Student: The target is UPF0237 protein Tph_c12910, from Bacillota: MREVVTRAKIAELPDRAELKVAAGTIFTRAARELIKEKGIVLRFIEEGVLTPQQKPQQADGEIERGIVTVIGHDRVGIIAQIAGILAEANVNILDISQTVLQGFFAMIMIVDLSSSRVGFTELRQKLEETGEKMSLKIGLQHEDAFKYMHRL

The starting minibinder is: SEEEFKKVIDKLKSGDRETFYKGLEELDDLVDKYAGKVSKKLAFMILAVIQFIEEEEPKDEEEFKKQFEFYKDPLVYLALEFMKQLEKANQ

Predicted starting complex, target first:
């Protein structure tokens, strides 16, 4: 389930509260500002819950997630091309959210980077290169980059 | 209101970097204010596009102009669709 979190939702929380959010949740600018002002701590959750007590000693099996973003005009084979690149890198797709509005295409994928055969920078560059060949903007962001307001 | 959207649309059509990015912020704020009255897919799409644009950080005016020309029409289309859905919800 893809959710938009607004300022109103954050206003309900006490200062310094912990907010558990599903991967792929997106925040408005006003929500991100209030999160920062109130010192809200974000925790990403997918269907399985990560245990916060293990954060100083990250154990094997902790899921490392990435966000793939695709923007541009709708083209045949977009998902297949991206899925092929991810499959070659041993990167599992955990979730996809997309929309098409009058030929404009936007897609966000949540991916599991934990067992990637290639480094993050190499994977991002491969995806960006494929985007250029298809006249699309494709980006890859690491989940840790979503601590604050400039993340998907 | 319709006036809020007109101001945002004018900024999104601006070729000025500061004005364009201010338009993105204001569109984001309109989504914050009215997300519950439009489809979740539209609200999500607008925010995702805005945030993707904001993370590109063009280094100079040439890179900004390429970004602007690529996104301006899709952004205006999305803003108009948001306004249309909001007007329908208020009827």
């Amino acid at each position: 389930m893809r959710e938009v979190v607004t300022r109103a939702k954050i206003a309900e929380l006490p200062d310094r509260a912990e907010l558990k959010v599903a991967a792929g949740t997106i925040f408005t600018r006003a929500a991100r500002e209030l999160i920062k002002e109130k010192g809200i701590v974000l925790r990403f959750i997918e269907e399985g819950v990560l245990t916060p007590q293990q954060k100083p000693q990250q154990a094997d099996g902790e899921i490392e997630r990435g966000i793939v973003t695709v923007i541009g005009h709708d083209r045949v084979g977009i998902i297949a091309q991206i899925a092929g690149i991810l499959a070659e890198a041993n990167v599992n797709i955990l979730d996809i959210s997309q929309t098409v509005l009058q030929g404009f295409f936007a897609m966000i994928m949540i991916v599991d980077l934990s067992s990637s055969r290639v480094g993050f920078t190499e994977l991002r560059q491969k995806l960006e290169e494929t985007g250029e060949k298809m006249s699309l903007k494709i980006g890859l962001q690491h989940e840790d980059a979503f601590k604050y307001m400039h993340r998907l | 209101s319709e006036e809020e959207f007109k101001k945002v649309i004018d900024k999104l059509k601006s070729g000025d970097r500061e004005t364009f990015y201010k338009g993105l912020e204001e569109l984001d704020d309109l989504v914050d204010k009215y997300a519950g009255k439009v489809s979740k897919k539209l609200a999500f799409m607008i925010l995702a596009v805005i945030q993707f644009i904001e993370e590109e950080e063009p280094k100079d005016e040439e890179e900004f102009k390429k970004q602007f020309e690529f996104y301006k029409d899709p952004l205006v289309y999305l803003a108009l669709e948001f306004m249309k859905q909001l007007e329908k919800a208020n009827q």

All structures and binding effects here are computed estimates that experiments would have to confirm.

The first design is L47N/Y77T/L78Y. Binder L47 rests against target V4, I26 and T28, Y77 and L78 against target L101, and Y77 hydrogen-bonds to target Q102. What consequence does this have for binding?

Tutor: Predicted binding is about unchanged, so the start remains the current lead. N47 only grazes target T28, Y78 grazes F104, T77 has no steady partner, and binder Q51 loses its contacts. Those losses don't explain the even result.

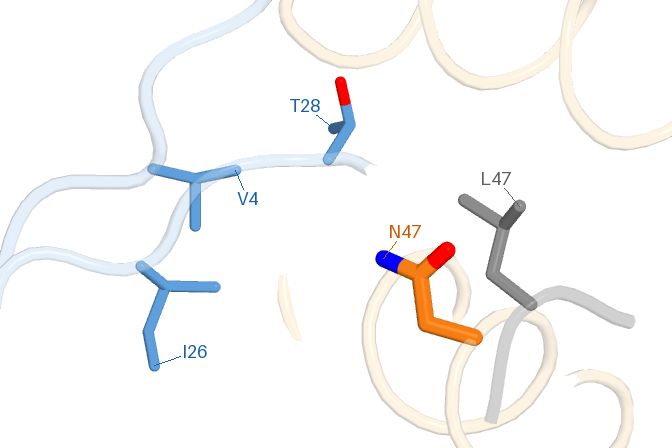
L47N beside target V4, I26 and T28, with the old side chain gray, the new one orange and target residues blue. Each close-up shows one of several predicted models, with close polar atoms joined by dashes; the text counts only contacts that most of the models share.

Student: In D29Y/F52N/F70H, binder D29 starts out salt-bridged to target R29. F52 covers target T69, I71 and K137 through G139, and F70 meets G72 and K137. Upgrade or downgrade?

Tutor: A large predicted downgrade, with no reliable binding pose. Removing a charge pair while making two nonpolar contacts polar probably costs too much.

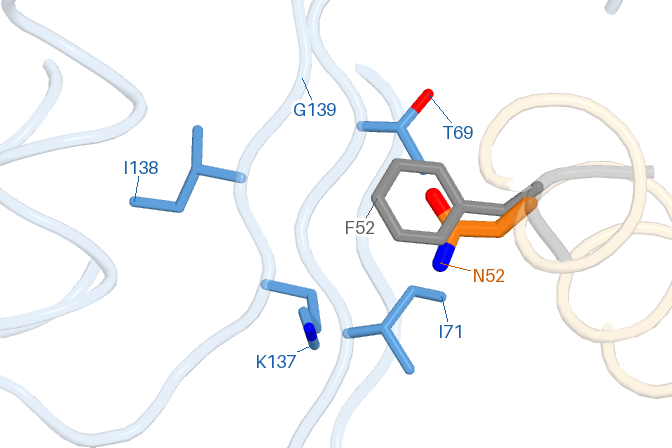
F52N overlaid on the lead's pose, near target T69, I71 and K137.

Student: Does F44Y/V49P leave affinity intact? Binder F44 lies against target R2, V4, I26 and I108, while V49 brushes I71 and F104.

Tutor: No, predicted affinity drops, and the placement is uncertain. Proline lacks the backbone NH that a helix needs, so it may distort the binder's third helix and obscure any effect of the tyrosine.

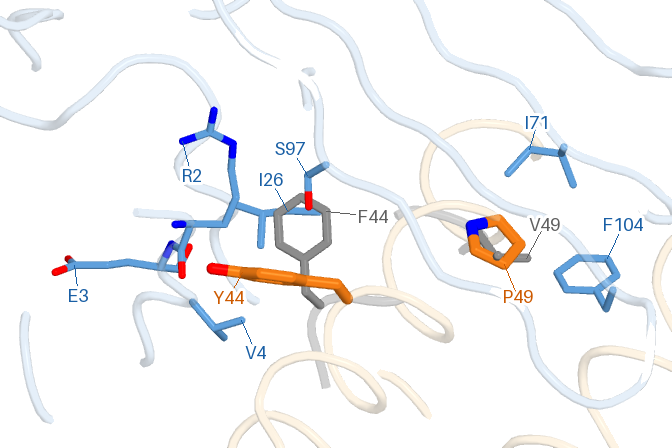
F44Y/V49P overlaid on the lead's pose, near target V4, I26 and I71.

Student: Does L47W/A48Y favor binding or disfavor it? Binder L47 contacts target V4, I26 and T28, and A48 just reaches I26 and I108.

Tutor: The predictions disfavor it, and no convincing pose emerges. Two large neighboring rings may not fit where leucine and alanine do.

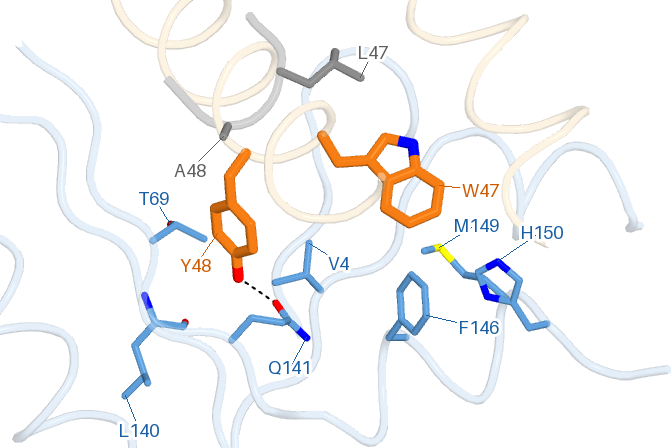
L47W/A48Y with target V4, T69, Q141 and F146.

Student: Does D28Y/P74E lose affinity? Binder D28 meets target T28 and R29, hydrogen-bonding to the latter's backbone, and P74 sits on target F104.

Tutor: Yes, modelled affinity falls sharply, with no dependable pose. Tyrosine probably cannot reproduce the short aspartate's hydrogen bond, and glutamate puts a charge against a nonpolar ring.

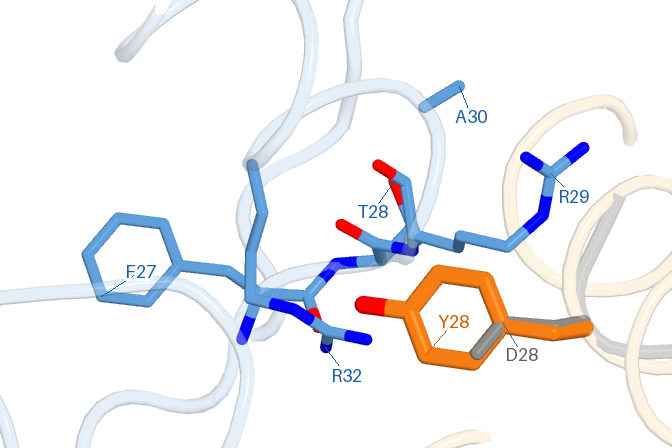
D28Y overlaid on the lead's pose, near target T28, R29 and A30.

Student: What happens with D28Y/Y71N, changing that same aspartate and binder Y71, which leans on target I71?

Tutor: Binding is predicted to weaken, again without a clear pose. Asparagine offers target I71 little nonpolar surface, though the shared D28Y could also be responsible.

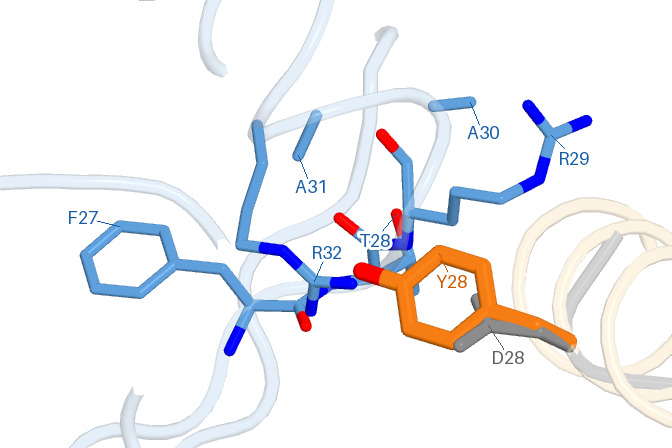
D28Y overlaid on the lead's pose, near target T28, R29 and A31.

Student: Is D28I/A35S/F70L an upgrade or a downgrade? Besides the same aspartate, it replaces binder A35, which brushes target T6, and F70, which meets G72 and K137.

Tutor: A predicted downgrade, and the binder docks differently. I28 now meets target T6, L70 meets F104, and S35 grazes H150. Isoleucine's side chain cannot hydrogen-bond, so an anchor may be gone.

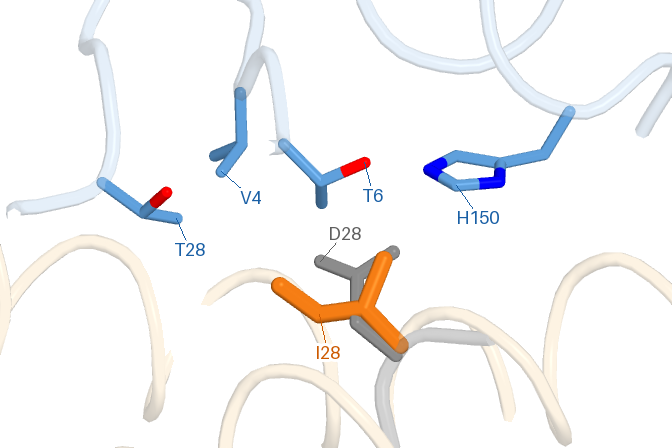
D28I near target V4, T6 and T28, with the old binder overlaid on the new pose.

Student: Does affinity survive D29S/L78R? Binder D29 pairs with target R29, and L78 touches target L101.

Tutor: No, computed affinity drops, and the pose is unresolved. Serine cannot form the salt bridge, and arginine brings charge to a greasy patch. Either could matter.

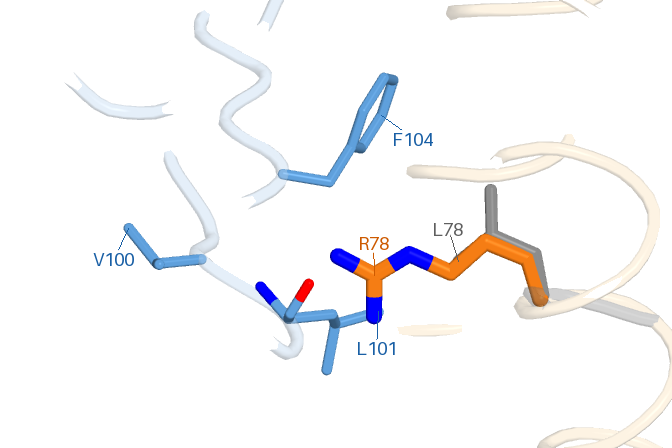
L78R overlaid on the lead's pose, near target V100, L101 and F104.

Student: Does D28Y/F44D/L47F favor binding? Binder D28 holds the backbone of target R29, while F44 and L47 share target V4 and I26.

Tutor: It is predicted to disfavor binding, and no pose is trustworthy. Burying aspartate among nonpolar side chains is probably costly, but D28Y and the bulkier residue 47 are suspects too.

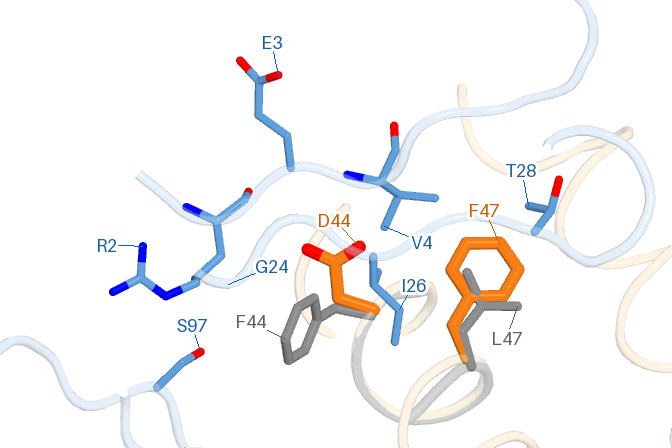
F44D/L47F overlaid on the lead's pose, near target V4, I26 and T28.

Student: Does D32T/P74F/Y77D lose affinity? Binder D32 hydrogen-bonds to target T28 and the R7 backbone, P74 touches target F104, and Y77 contacts L101 and Q102.

Tutor: Yes, predicted affinity is lost, and the pose shifts. F74 reaches target I71, L101, F104 and A106, and D77 hydrogen-bonds to Q102. But T32 has no steady partner, and binder D28 lets go. The extra packing apparently cannot replace those polar anchors.

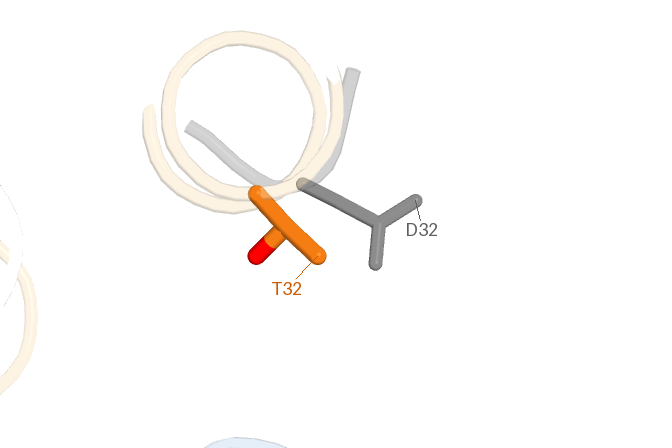
D32T, with the old binder overlaid on the new pose and no target residue close enough to draw.

Student: What does F52I/Y71F do? Binder F52 spans target T69, I71 and K137 through G139, and Y71 touches target I71.

Tutor: Predicted binding hardly changes, so the lead stays. I52 keeps only target T69, but F71 contacts I71 and K137, and binder E56 gains a salt bridge to target K137. These gains may offset the smaller side chain.

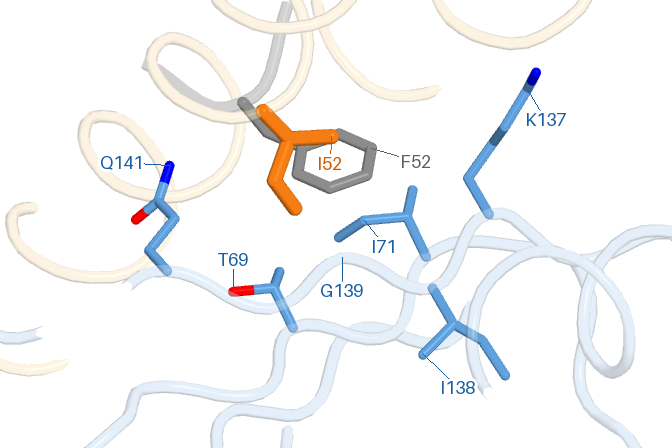
F52I with target T69, I71, K137 and G139.

Student: Upgrade or downgrade for F44Y/Y77R? Binder F44 lies on target R2, V4, I26 and I108, and Y77 on L101 and Q102.

Tutor: A predicted upgrade, and it becomes the current lead. Y44 keeps the ring's contacts and adds hydrogen bonds to target R2 and the G24 backbone, while R77 bonds to the Q102 backbone. Tyrosine seems suited to a nonpolar patch with a polar rim, which points to proline as the earlier problem, though R77 may share the credit here.

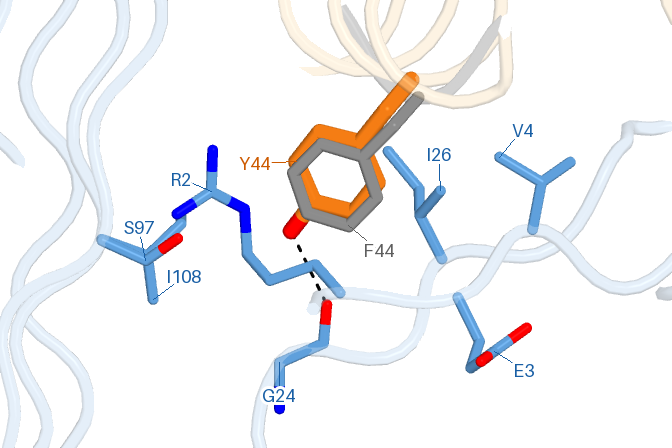
F44Y with target R2, V4, G24, I26 and I108.

Student: Does adding M45H/F52M to this lead leave affinity intact? Binder M45 touches target T99 and A106, and F52 covers T69 and K137 through G139.

Tutor: Yes, modelled affinity is about the same, and neither mutation is kept. H45 hydrogen-bonds to target S97 and T99, while M52 contacts T69, I71 and G139 but misses K137 and I138. A gain and a loss may cancel.

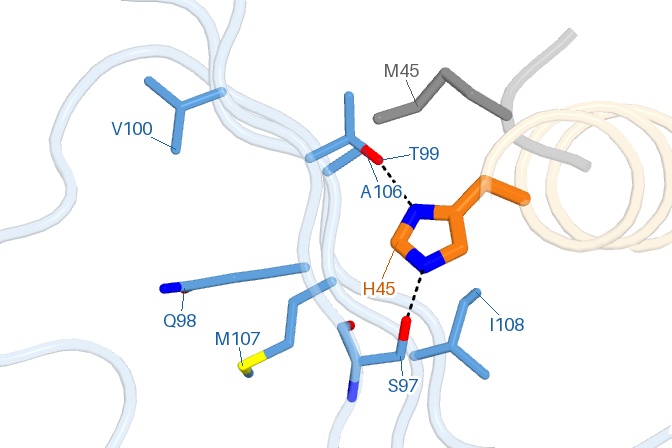
M45H with target S97, Q98, T99 and I108.

Student: Does M45H/E55D favor binding? Binder M45 again starts on target T99 and A106, and E55 only skims target Q141.

Tutor: The predictions favor it, and both mutations join the current lead. H45 hydrogen-bonds to the side chain and backbone of target S97, and D55 to Q141. Histidine plausibly suits this polar strand, although the difference from the previous design could come from D55 or from keeping F52.

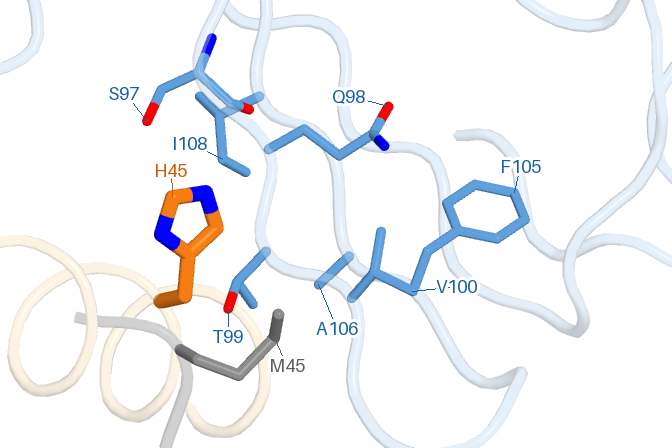
M45H with target S97, Q98, T99 and A106.

Student: Does Y44N/E56Y/E81L lose affinity? Binder Y44 fills the patch around target V4, I26 and I108, E56 salt-bridges to target K137, and E81 touches L101.

Tutor: Yes, the predicted loss is large, and the pose shifts. N44 manages only a hydrogen bond to the target R2 backbone, Y56 grazes Q141, and L81 grazes T99. Losing both the ring's packing and the salt bridge is the likely cause.

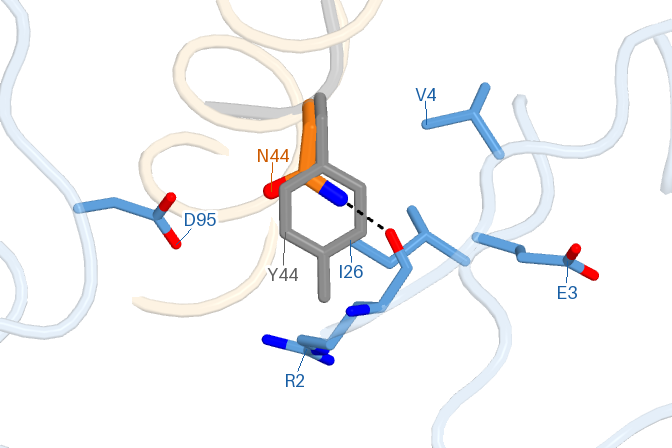
Y44N near target R2, V4 and I26, with the old binder overlaid on the new pose.

Student: What consequence does K40Q/V49I/Q51N have? Binder K40 brushes target E3 and V4, V49 rests on I71, and Q51 skims I26.

Tutor: Predicted binding becomes much stronger, making this the current lead. Q40 hydrogen-bonds to the target R2 backbone, I49 stays on I71, and the backbones of N51 and binder F52 bond to target Q141, replacing the bond from D55. Neutral glutamine may suit an arginine neighbor better than lysine does, and the helix may sit more snugly, but the three effects cannot be separated.

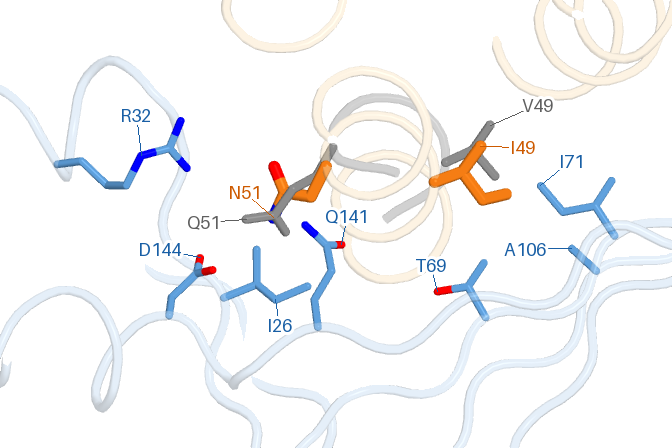
Q51N and V49I with target I26, T69, I71 and Q141.

Student: Which design is best overall?

Tutor: That last one, K40Q/F44Y/M45H/V49I/Q51N/E55D/Y77R, is predicted to bind far better than the start, with a confidently modelled interface: SEEEFKKVIDKLKSGDRETFYKGLEELDDLVDKYAGKVSQKLAYHILAIINFIEDEEPKDEEEFKKQFEFYKDPLVRLALEFMKQLEKANQ

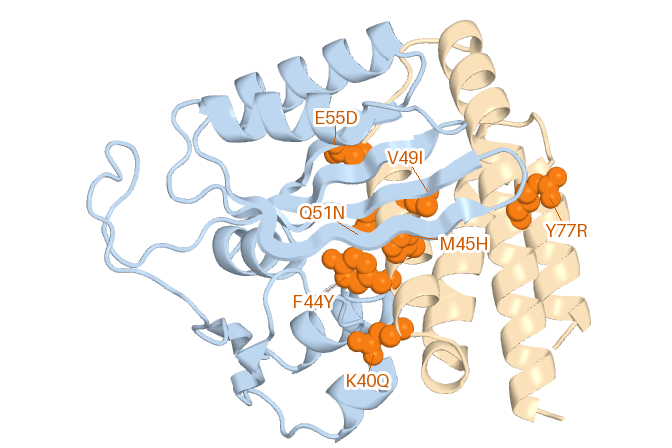
The final complex, with the target pale blue, the binder pale orange and the mutated side chains as orange spheres.

Student: What does this target want from a binder?

Tutor: The predictions favor nonpolar packing ringed by hydrogen bonds, though every design changes several positions at once. On the binder's second helix, they favor aspartates at 28, 29 and 32, holding target R7, T28 and R29.

On the third helix, they favor an aromatic ring at 44, preferably tyrosine, against target V4, I26 and I108, and a nonpolar residue at 52 against T69. Phenylalanine covers most there, while isoleucine and methionine appear tolerated. Binder I49 and the rings at 70 and 71 cover target I71, and P74 and L78 cover F104. Around these, the favored polar residues are Q40 near target R2, H45 on S97 and T99, N51 and D55 near Q141, and R77 at Q102.

The predictions discourage replacing the three aspartates, putting small polar residues at 44 or 52, bringing charge to 74 or 78, crowding 47 and 48 with large rings, and placing proline at 49, inside the third helix.